The target was an OmpA family protein from Sphingomonas, possibly a single domain of it.

Target sequence: MAADLATAQPPIDMLFFDWGRTELRPETLPLLDAVAARWTSEGGRLAIDGYSDRSGSAATNRRITVRRLSGITAALVARGVPRTSIIPRPHGEQDAPVPTEDGVREVQNRRVELRLTP

Starting binder sequence: GKIKLTYDPKNGTLSYDSSDEDLDPDAIIKEAKKEAKKLIKKFKKAGGKFKLQRKAAKALLKVMEKGKHSKDTALHLFLRIKNMQSQFYRFLSQ

Predicted starting complex, target first:
Amino acid sequence: MAADLATAQPPIDMLFFDWGRTELRPETLPLLDAVAARWTSEGGRLAIDGYSDRSGSAATNRRITVRRLSGITAALVARGVPRTSIIPRPHGEQDAPVPTEDGVREVQNRRVELRLTP
Amino acid sequence: GKIKLTYDPKNGTLSYDSSDEDLDPDAIIKEAKKEAKKLIKKFKKAGGKFKLQRKAAKALLKVMEKGKHSKDTALHLFLRIKNMQSQFYRFLSQ
Repeated sequence: MAADLATAQPPIDMLFFDWGRTELRPETLPLLDAVAARWTSEGGRLAIDGYSDRSGSAATNRRITVRRLSGITAALVARGVPRTSIIPRPHGEQDAPVPTEDGVREVQNRRVELRLTP
Repeated sequence: GKIKLTYDPKNGTLSYDSSDEDLDPDAIIKEAKKEAKKLIKKFKKAGGKFKLQRKAAKALLKVMEKGKHSKDTALHLFLRIKNMQSQFYRFLSQ
């Protein structure tokens, strides 16, 4: 289940969301400009891993995560990254970066991690 | 109060010291601003290859300088700056 984090590349960017929100904050757009430019320079696949905390139902958390990834995908496509190069992975509350017990709010887990792989 | 935050660049996560005290958003923002300003200068010295990263860091700094922030927002801003810093150092090590 969990990847061997000792061999995985750290994310090239992380985007965060308020609880229950799926809308990108305006200050996120320059970060996405930089991510798109890096893809243009290096090519490859952009894996976008979406997480939530465990403070909602698993079904709701997965749905919110899918919506967050959809918005980020659209923003990257608008910046010239082909949709076929973007690999969305909606984890919901599973495999979160900060392990917590069920029901726990964890602000760090309300995130999307972007990774560029060859 | 004052809280020490440790960033783990492999996982992109923060850990707190052993204190049970609540995190202070103002202290987090103060540290995030300090780190953002340092990072912006480093991007400038590194040149045009980092122009977009410099612009992104400036956008984050501008948000940090506006008004008050919740603990959640302060932590998110700090994490974004620390990740940008970590990515820059990885690039320099190539």

All structures and binding outcomes below were computed, not measured.

## Variant 1: A59V/T73A

For A59V/T73A, the model expected binding to hold. In binder helix 2, A59 had rested against target P30, whereas the branched valine only grazed target E27 and P30. In helix 3, T73 had been at the fringe of target D18 and R25, and alanine made no lasting contact. Elsewhere, binder R80 gained a salt bridge to target D13, while binder A56, L60 and L75 each lost some packing. These changes may have cancelled out. The starting design remained the reference, the best design so far and the basis for the next variant.

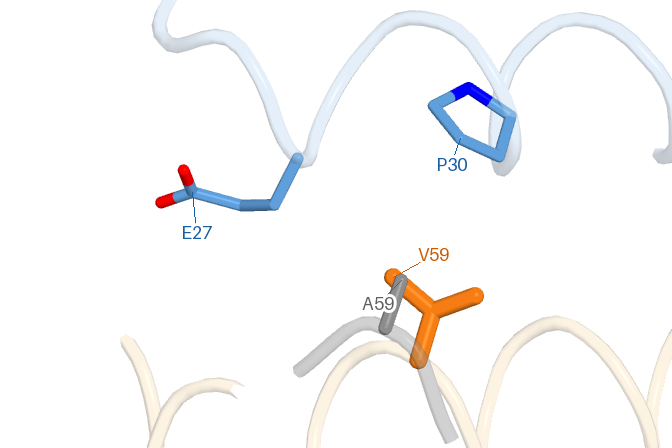
A59V beside target E27 and P30, with the old side chain in gray, the new one in orange and target residues in blue. Each close-up shows one of several predicted models, with close polar atoms joined by dashes; some don't hold up in repeat predictions, and the text doesn't count them.

## Variant 2: A56V

Predicted binding after A56V was about the same. Alanine and valine at this helix 2 position both lay against target P30 and L31. That nonpolar patch apparently had room for the extra methyl groups, but they reached no new partner, and binder L60 lost its contact with target L31. The swap was not kept.

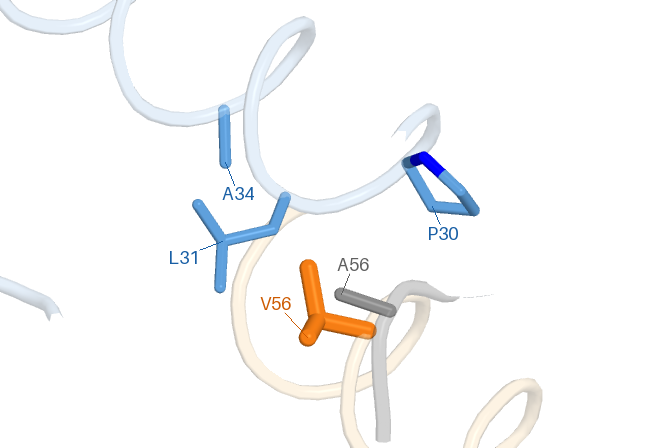
A56V with target P30, L31 and A34.

## Variant 3: L14T/L79F

The computed change in binding for L14T/L79F was a large decrease. Position 14, in binder strand 2, kept its backbone hydrogen bond to target Q108. In helix 3, F79 touched target F16 and Q108 as leucine had, and also reached V107. The contacts therefore did not explain the drop. Threonine may have removed nonpolar support beneath the strand, or the rigid ring may have fitted poorly, but this variant could not separate the two. Both swaps were discarded.

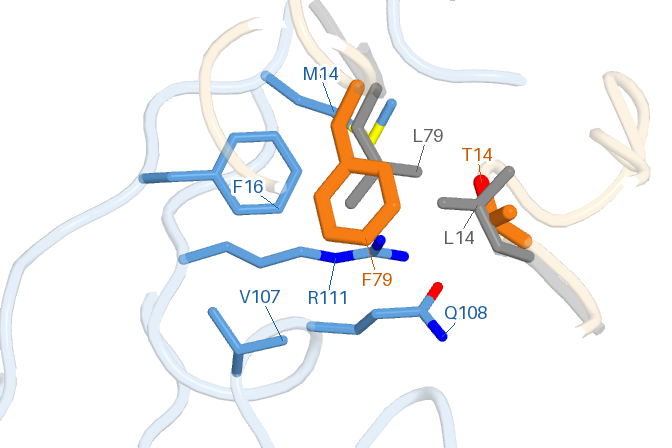
L14T/L79F with target M14, F16, V107, Q108 and R111.

## Variant 4: D72E

D72E received a neutral verdict from the model. D72, in binder helix 3, had formed a salt bridge with target R110 and leaned on V107. The longer glutamate kept both and also paired with target R105, while binder L75 lost touch with target V107. Either acid suited this basic patch, and the added ion pair may have been worth little because water competes for surface charges. The reference kept D72.

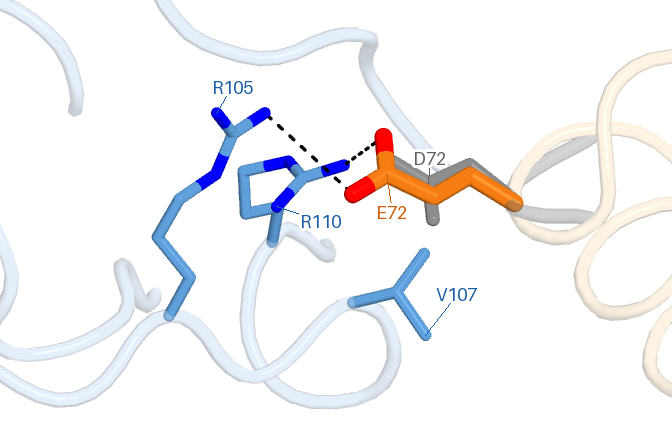
D72E with target R105, V107 and R110.

## Variant 5: R80Q

With R80Q, the model expected binding to rise. R80, in binder helix 3, had lain against target F16 and hydrogen-bonded to T28, but it also put a positive charge close to target R25. Glutamine stayed against F16 and hydrogen-bonded to the backbone of target M14 instead. The gain probably came from relieving charge repulsion, from matching a neutral amide to the target's strand backbone, or from both. This variant became the reference.

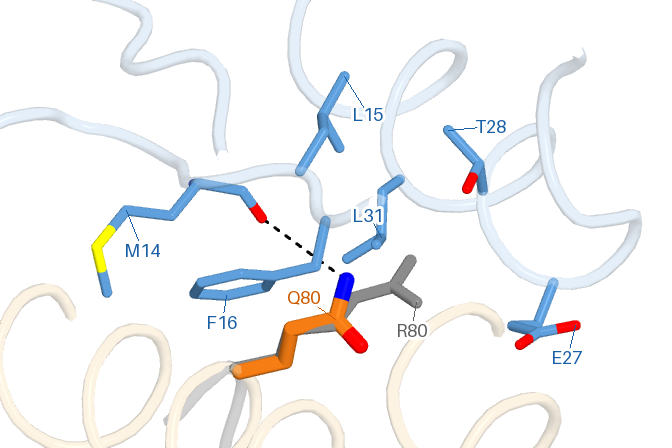
R80Q among target M14, L15, F16, E27, T28 and L31.

## Variant 6: Q53I/Q87L

Modelled binding after Q53I/Q87L was essentially unchanged. In binder helix 2, isoleucine met target A34 just as Q53 had. In helix 3, leucine kept the contact that Q87 had made with target I12, but could not reproduce its hydrogen bond to the backbone of target P11. Any benefit from the more hydrophobic side chains may have been offset by that lost bond. Neither swap was carried forward.

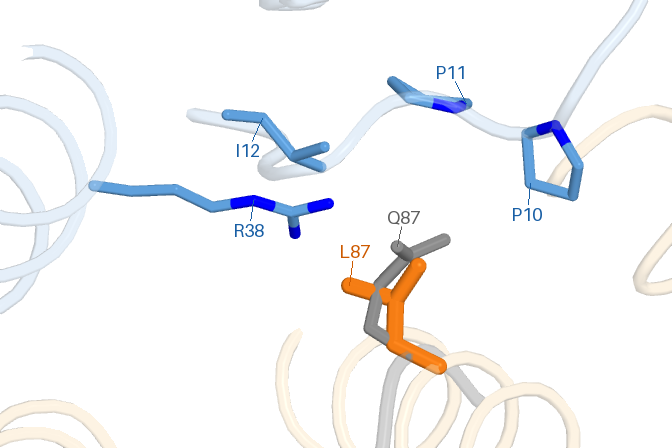
Q87L with target P10, P11, I12 and R38.

## Variant 7: L79F

For L79F alone, the predicted change in binding was a decrease. The phenylalanine touched the same target residues as leucine, F16 and Q108, and binder N11 even gained a backbone hydrogen bond to target R111. The contacts gave no direct explanation, though a flat, bulky ring may have fitted this space less well than an aliphatic chain. The milder drop than with L14T/L79F suggested that L14T had also done harm, although the two variants came from different references. L79 stayed.

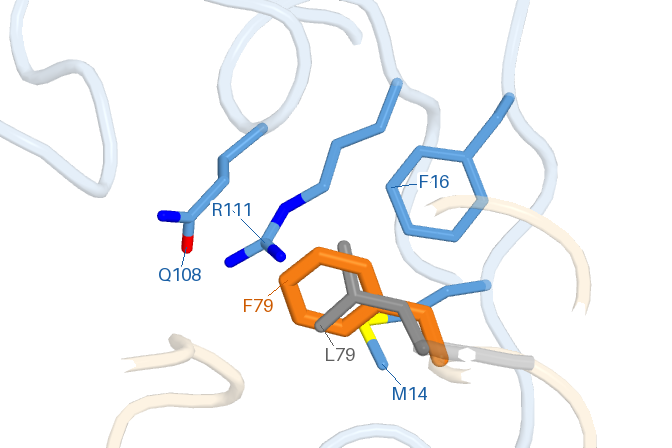
L79F with target M14, F16, Q108 and R111.

## Variant 8: K10F

The computed verdict on K10F was neutral. K10, in a binder loop, had only brushed target P10, and phenylalanine made similarly faint contact with target A8 and P10. A hydrophobic ring helps mainly when it is buried, and this edge of the interface seemed to offer little cover. The reference was unchanged.

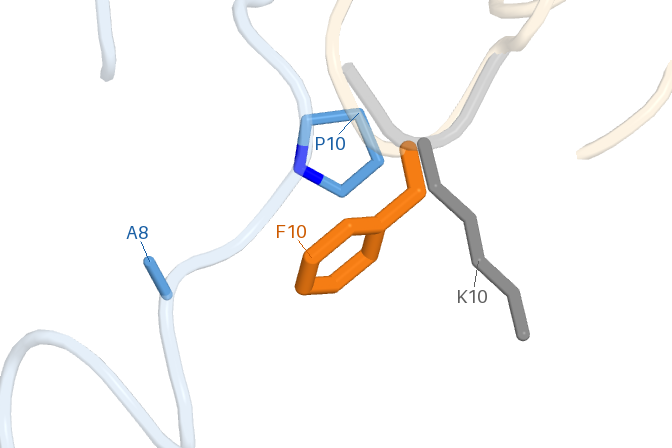
K10F near target A8 and P10.

## Variant 9: L79I/N83L

For L79I/N83L, the model expected binding to stay level. Both positions lay in binder helix 3. Isoleucine preserved the contacts of L79 with target F16 and Q108, while L83 kept the contact of N83 with target M14 and extended to D13. Binder N11 again formed a backbone hydrogen bond to target R111. Together with L79F, this suggested that position 79 accepted a leucine-sized aliphatic chain more readily than a ring. The swaps were not retained.

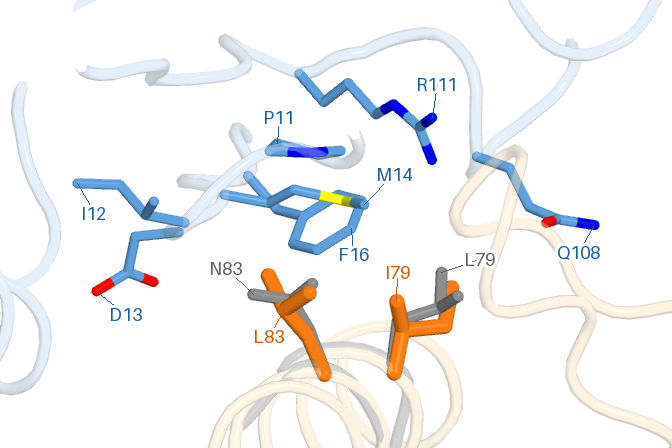
L79I/N83L with target D13, M14, F16 and Q108 among the surrounding residues.

## Variant 10: L52F/L60M

Predicted binding after L52F/L60M was stronger. In binder helix 2, L52 had reached only target A34, whereas phenylalanine spread across P30, D33 and A34 on the target helix. Methionine at 60 lay against target E27, as leucine had.

Nearby, binder K55 gained contact with target P30 and binder A59 with target E27. Binder N11 bonded to the backbone of target R111, while binder H76 gave up hydrogen bonds to target R25 and V107. Broader coverage by the ring was a plausible cause of the gain, but the pair did not show which swap was responsible. Both joined R80Q in the new reference.

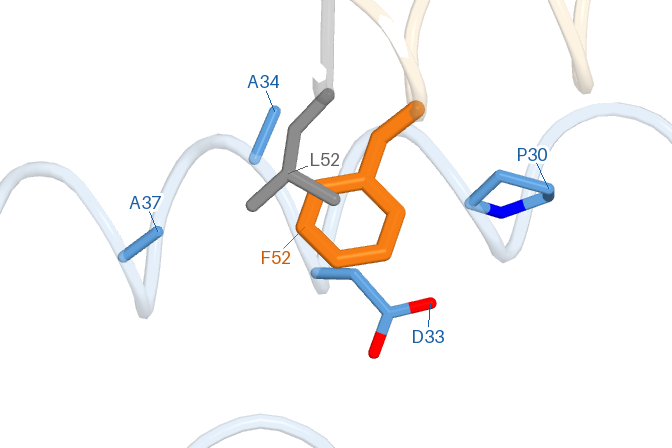
L52F with target P30, D33, A34 and A37.

## Variant 11: F52N

The modelled change in binding for F52N was a decrease. Asparagine still touched target D33 and A34 but no longer reached P30. Farther away, binder H76 exchanged hydrogen bonds to target F16 and D18 for bonds to R25 and V107. As a lone swap, this showed that position 52 mattered to the prediction, probably because a small polar amide could not cover the proline and alanine surface as a ring could. F52 stayed.

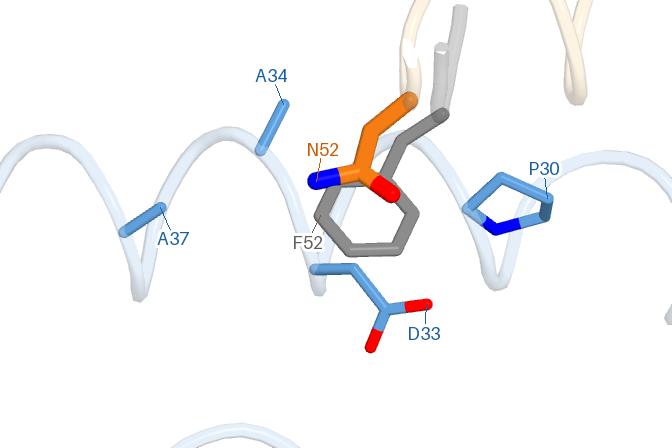
F52N with target P30, D33, A34 and A37.

## Variant 12: F52A/M60K

The model's verdict on F52A/M60K was a large loss. Alanine at 52 kept only a glancing contact with target A34. Lysine at 60 lay against target L31 instead of E27, forming no salt bridge with that glutamate. Binder K55 and A59 also lost their hold on target P30 and E27. Removing the ring and bringing a charge next to a leucine could each have loosened helix 2, and their shares were unresolved. Both swaps were dropped.

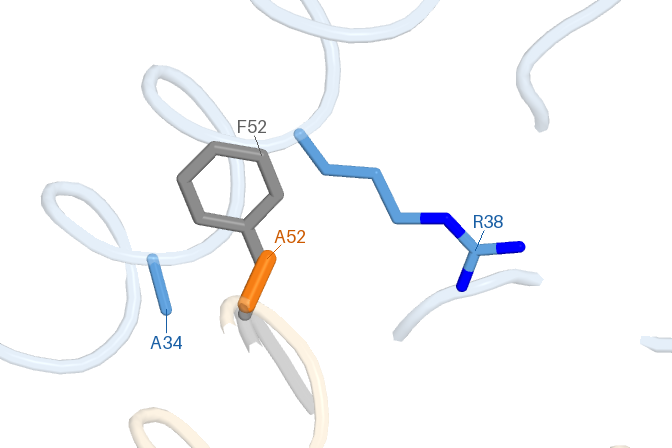
F52A with target A34 and R38, with the old binder laid onto the new pose.

## Variant 13: F52L/A59S

For F52L/A59S, the model expected binding to fall. Leucine at 52 again reached only target A34, giving up P30 and D33. Serine at 59 merely skimmed target E27 and P30, where alanine had sat against E27. Binder K55 and M60 lost their contacts with target P30 and E27, respectively. The result fitted the idea that position 52 needed a broad side chain as well as a hydrophobic one, although the serine may have contributed. The reference stood.

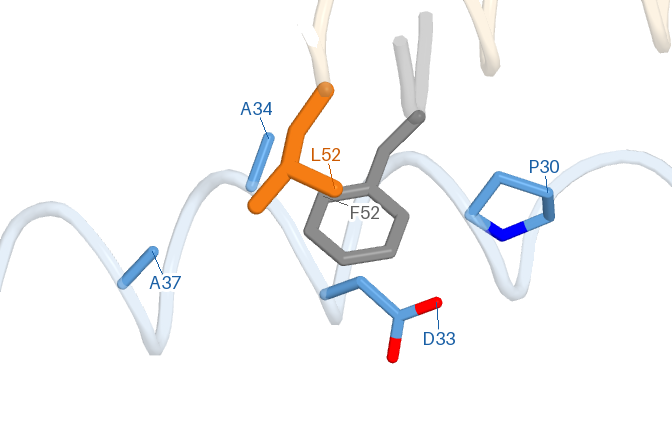
F52L with target P30, D33, A34 and A37.

## Variant 14: H76I

Computed binding after H76I was about the same. H76, in binder helix 3, had hydrogen-bonded to target D18 and the backbone of F16, and had touched F16, F17, D18, R25 and V107. Isoleucine lost the hydrogen bonds and the F17 contact but kept the other packing, and neighbouring binder L77 gained contact with target E27. Filling this space may have mattered more than the histidine's polar bonds. The reference kept H76.

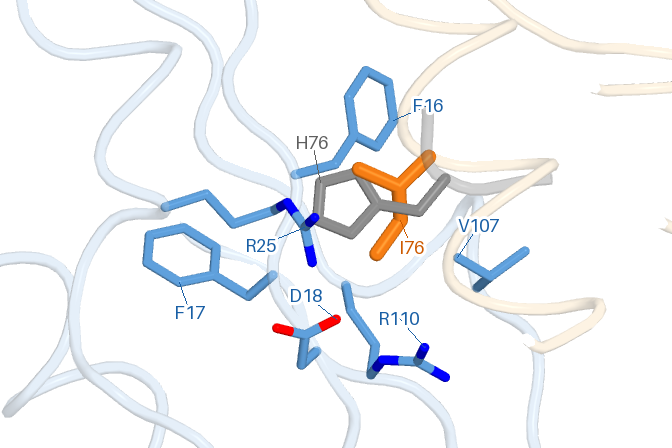
H76I among target F16, F17, D18, R25, V107 and R110.

## Variant 15: R90A/F91L

The predicted change in binding for R90A/F91L was a decrease. Near the end of binder helix 3, R90 had rested on target P10 and F91 on target R38. Alanine no longer reached the target reliably, and leucine only grazed R38. The long arginine chain and the aromatic ring, a good partner for an arginine, probably helped hold this end of the helix, though neither swap was tested alone. Both original residues were retained.

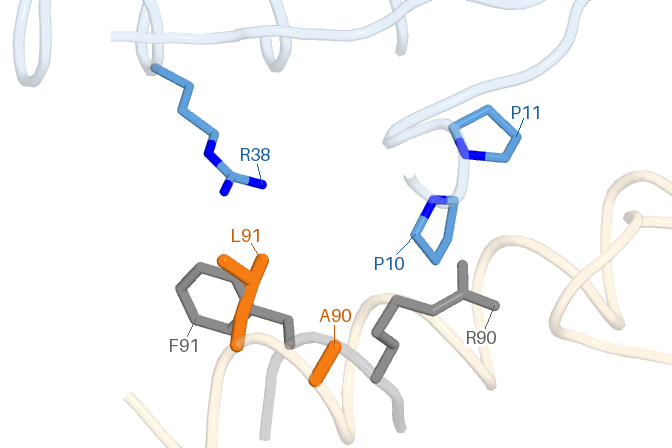
R90A/F91L with target P10, P11 and R38.

## Variant 16: D8N

The computed verdict on D8N was a loss. Neither aspartate nor asparagine at this position in binder strand 1 made lasting contact with the target, so direct contacts did not explain it. Binder H76 changed hydrogen-bond partners and binder Q80 lost touch with target L15, but the same shifts had accompanied unrelated swaps such as F52N. The acid may have supported the adjacent binder loop or contributed through long-range charge. D8 was kept.

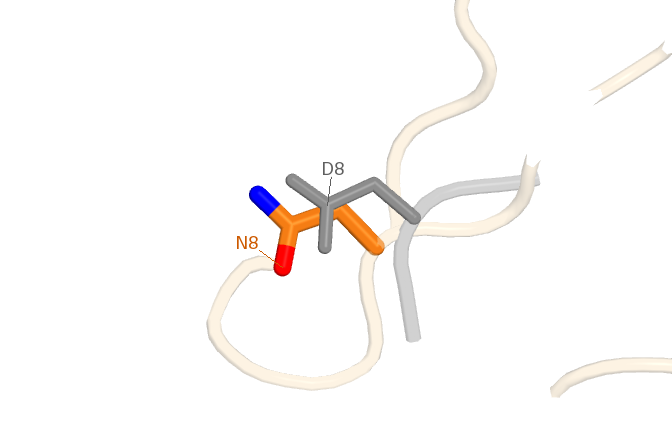
D8N, with no target residue close enough to be drawn.

## Final design

The best design carried L52F/L60M/R80Q. It was predicted to bind more strongly than the starting design, and its interface was modelled with confidence.

Final binder sequence: GKIKLTYDPKNGTLSYDSSDEDLDPDAIIKEAKKEAKKLIKKFKKAGGKFKFQRKAAKAMLKVMEKGKHSKDTALHLFLQIKNMQSQFYRFLSQ

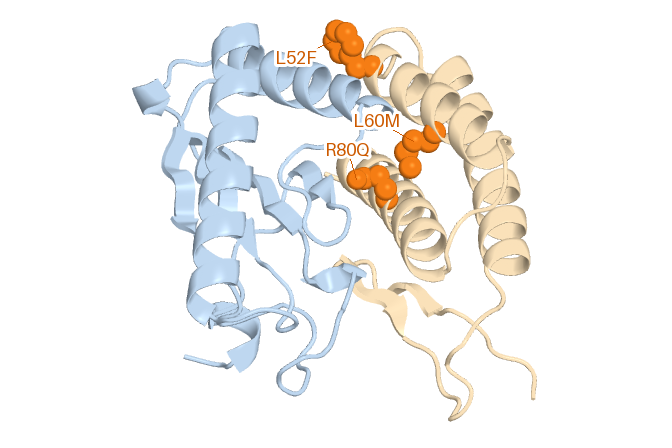
The whole final complex, with the target in pale blue, the binder in pale orange and the side chains that differ from the start as orange spheres.

## What the target wanted from a binder

Along the target helix, the predictions favored a broad aromatic side chain at binder position 52, covering target P30, D33 and A34. Small nonpolar residues at binder 56 and 59 and methionine at 60 completed that face, although the methionine's own contribution was never isolated.

Around target M14 and F16, they favored a neutral amide at binder 80, able to bond to the backbone without repelling target R25, and an aliphatic residue at 79. Binder 76 accepted histidine or isoleucine, and either acid at 72 paired with target R110. At the edges, binder residues 11, 12 and 14 made backbone hydrogen bonds to target R111 and Q108, while binder R90 and F91 covered target P10 and R38.

The predictions argued against arginine at binder 80, phenylalanine at 79, asparagine at 52 and the D8N swap. Paired swaps also cautioned, less conclusively, against smaller residues at 52, 90 and 91, threonine at 14, serine at 59 and lysine at 60. An extra surface salt bridge or a hydrophobic ring at the rim brought no predicted gain.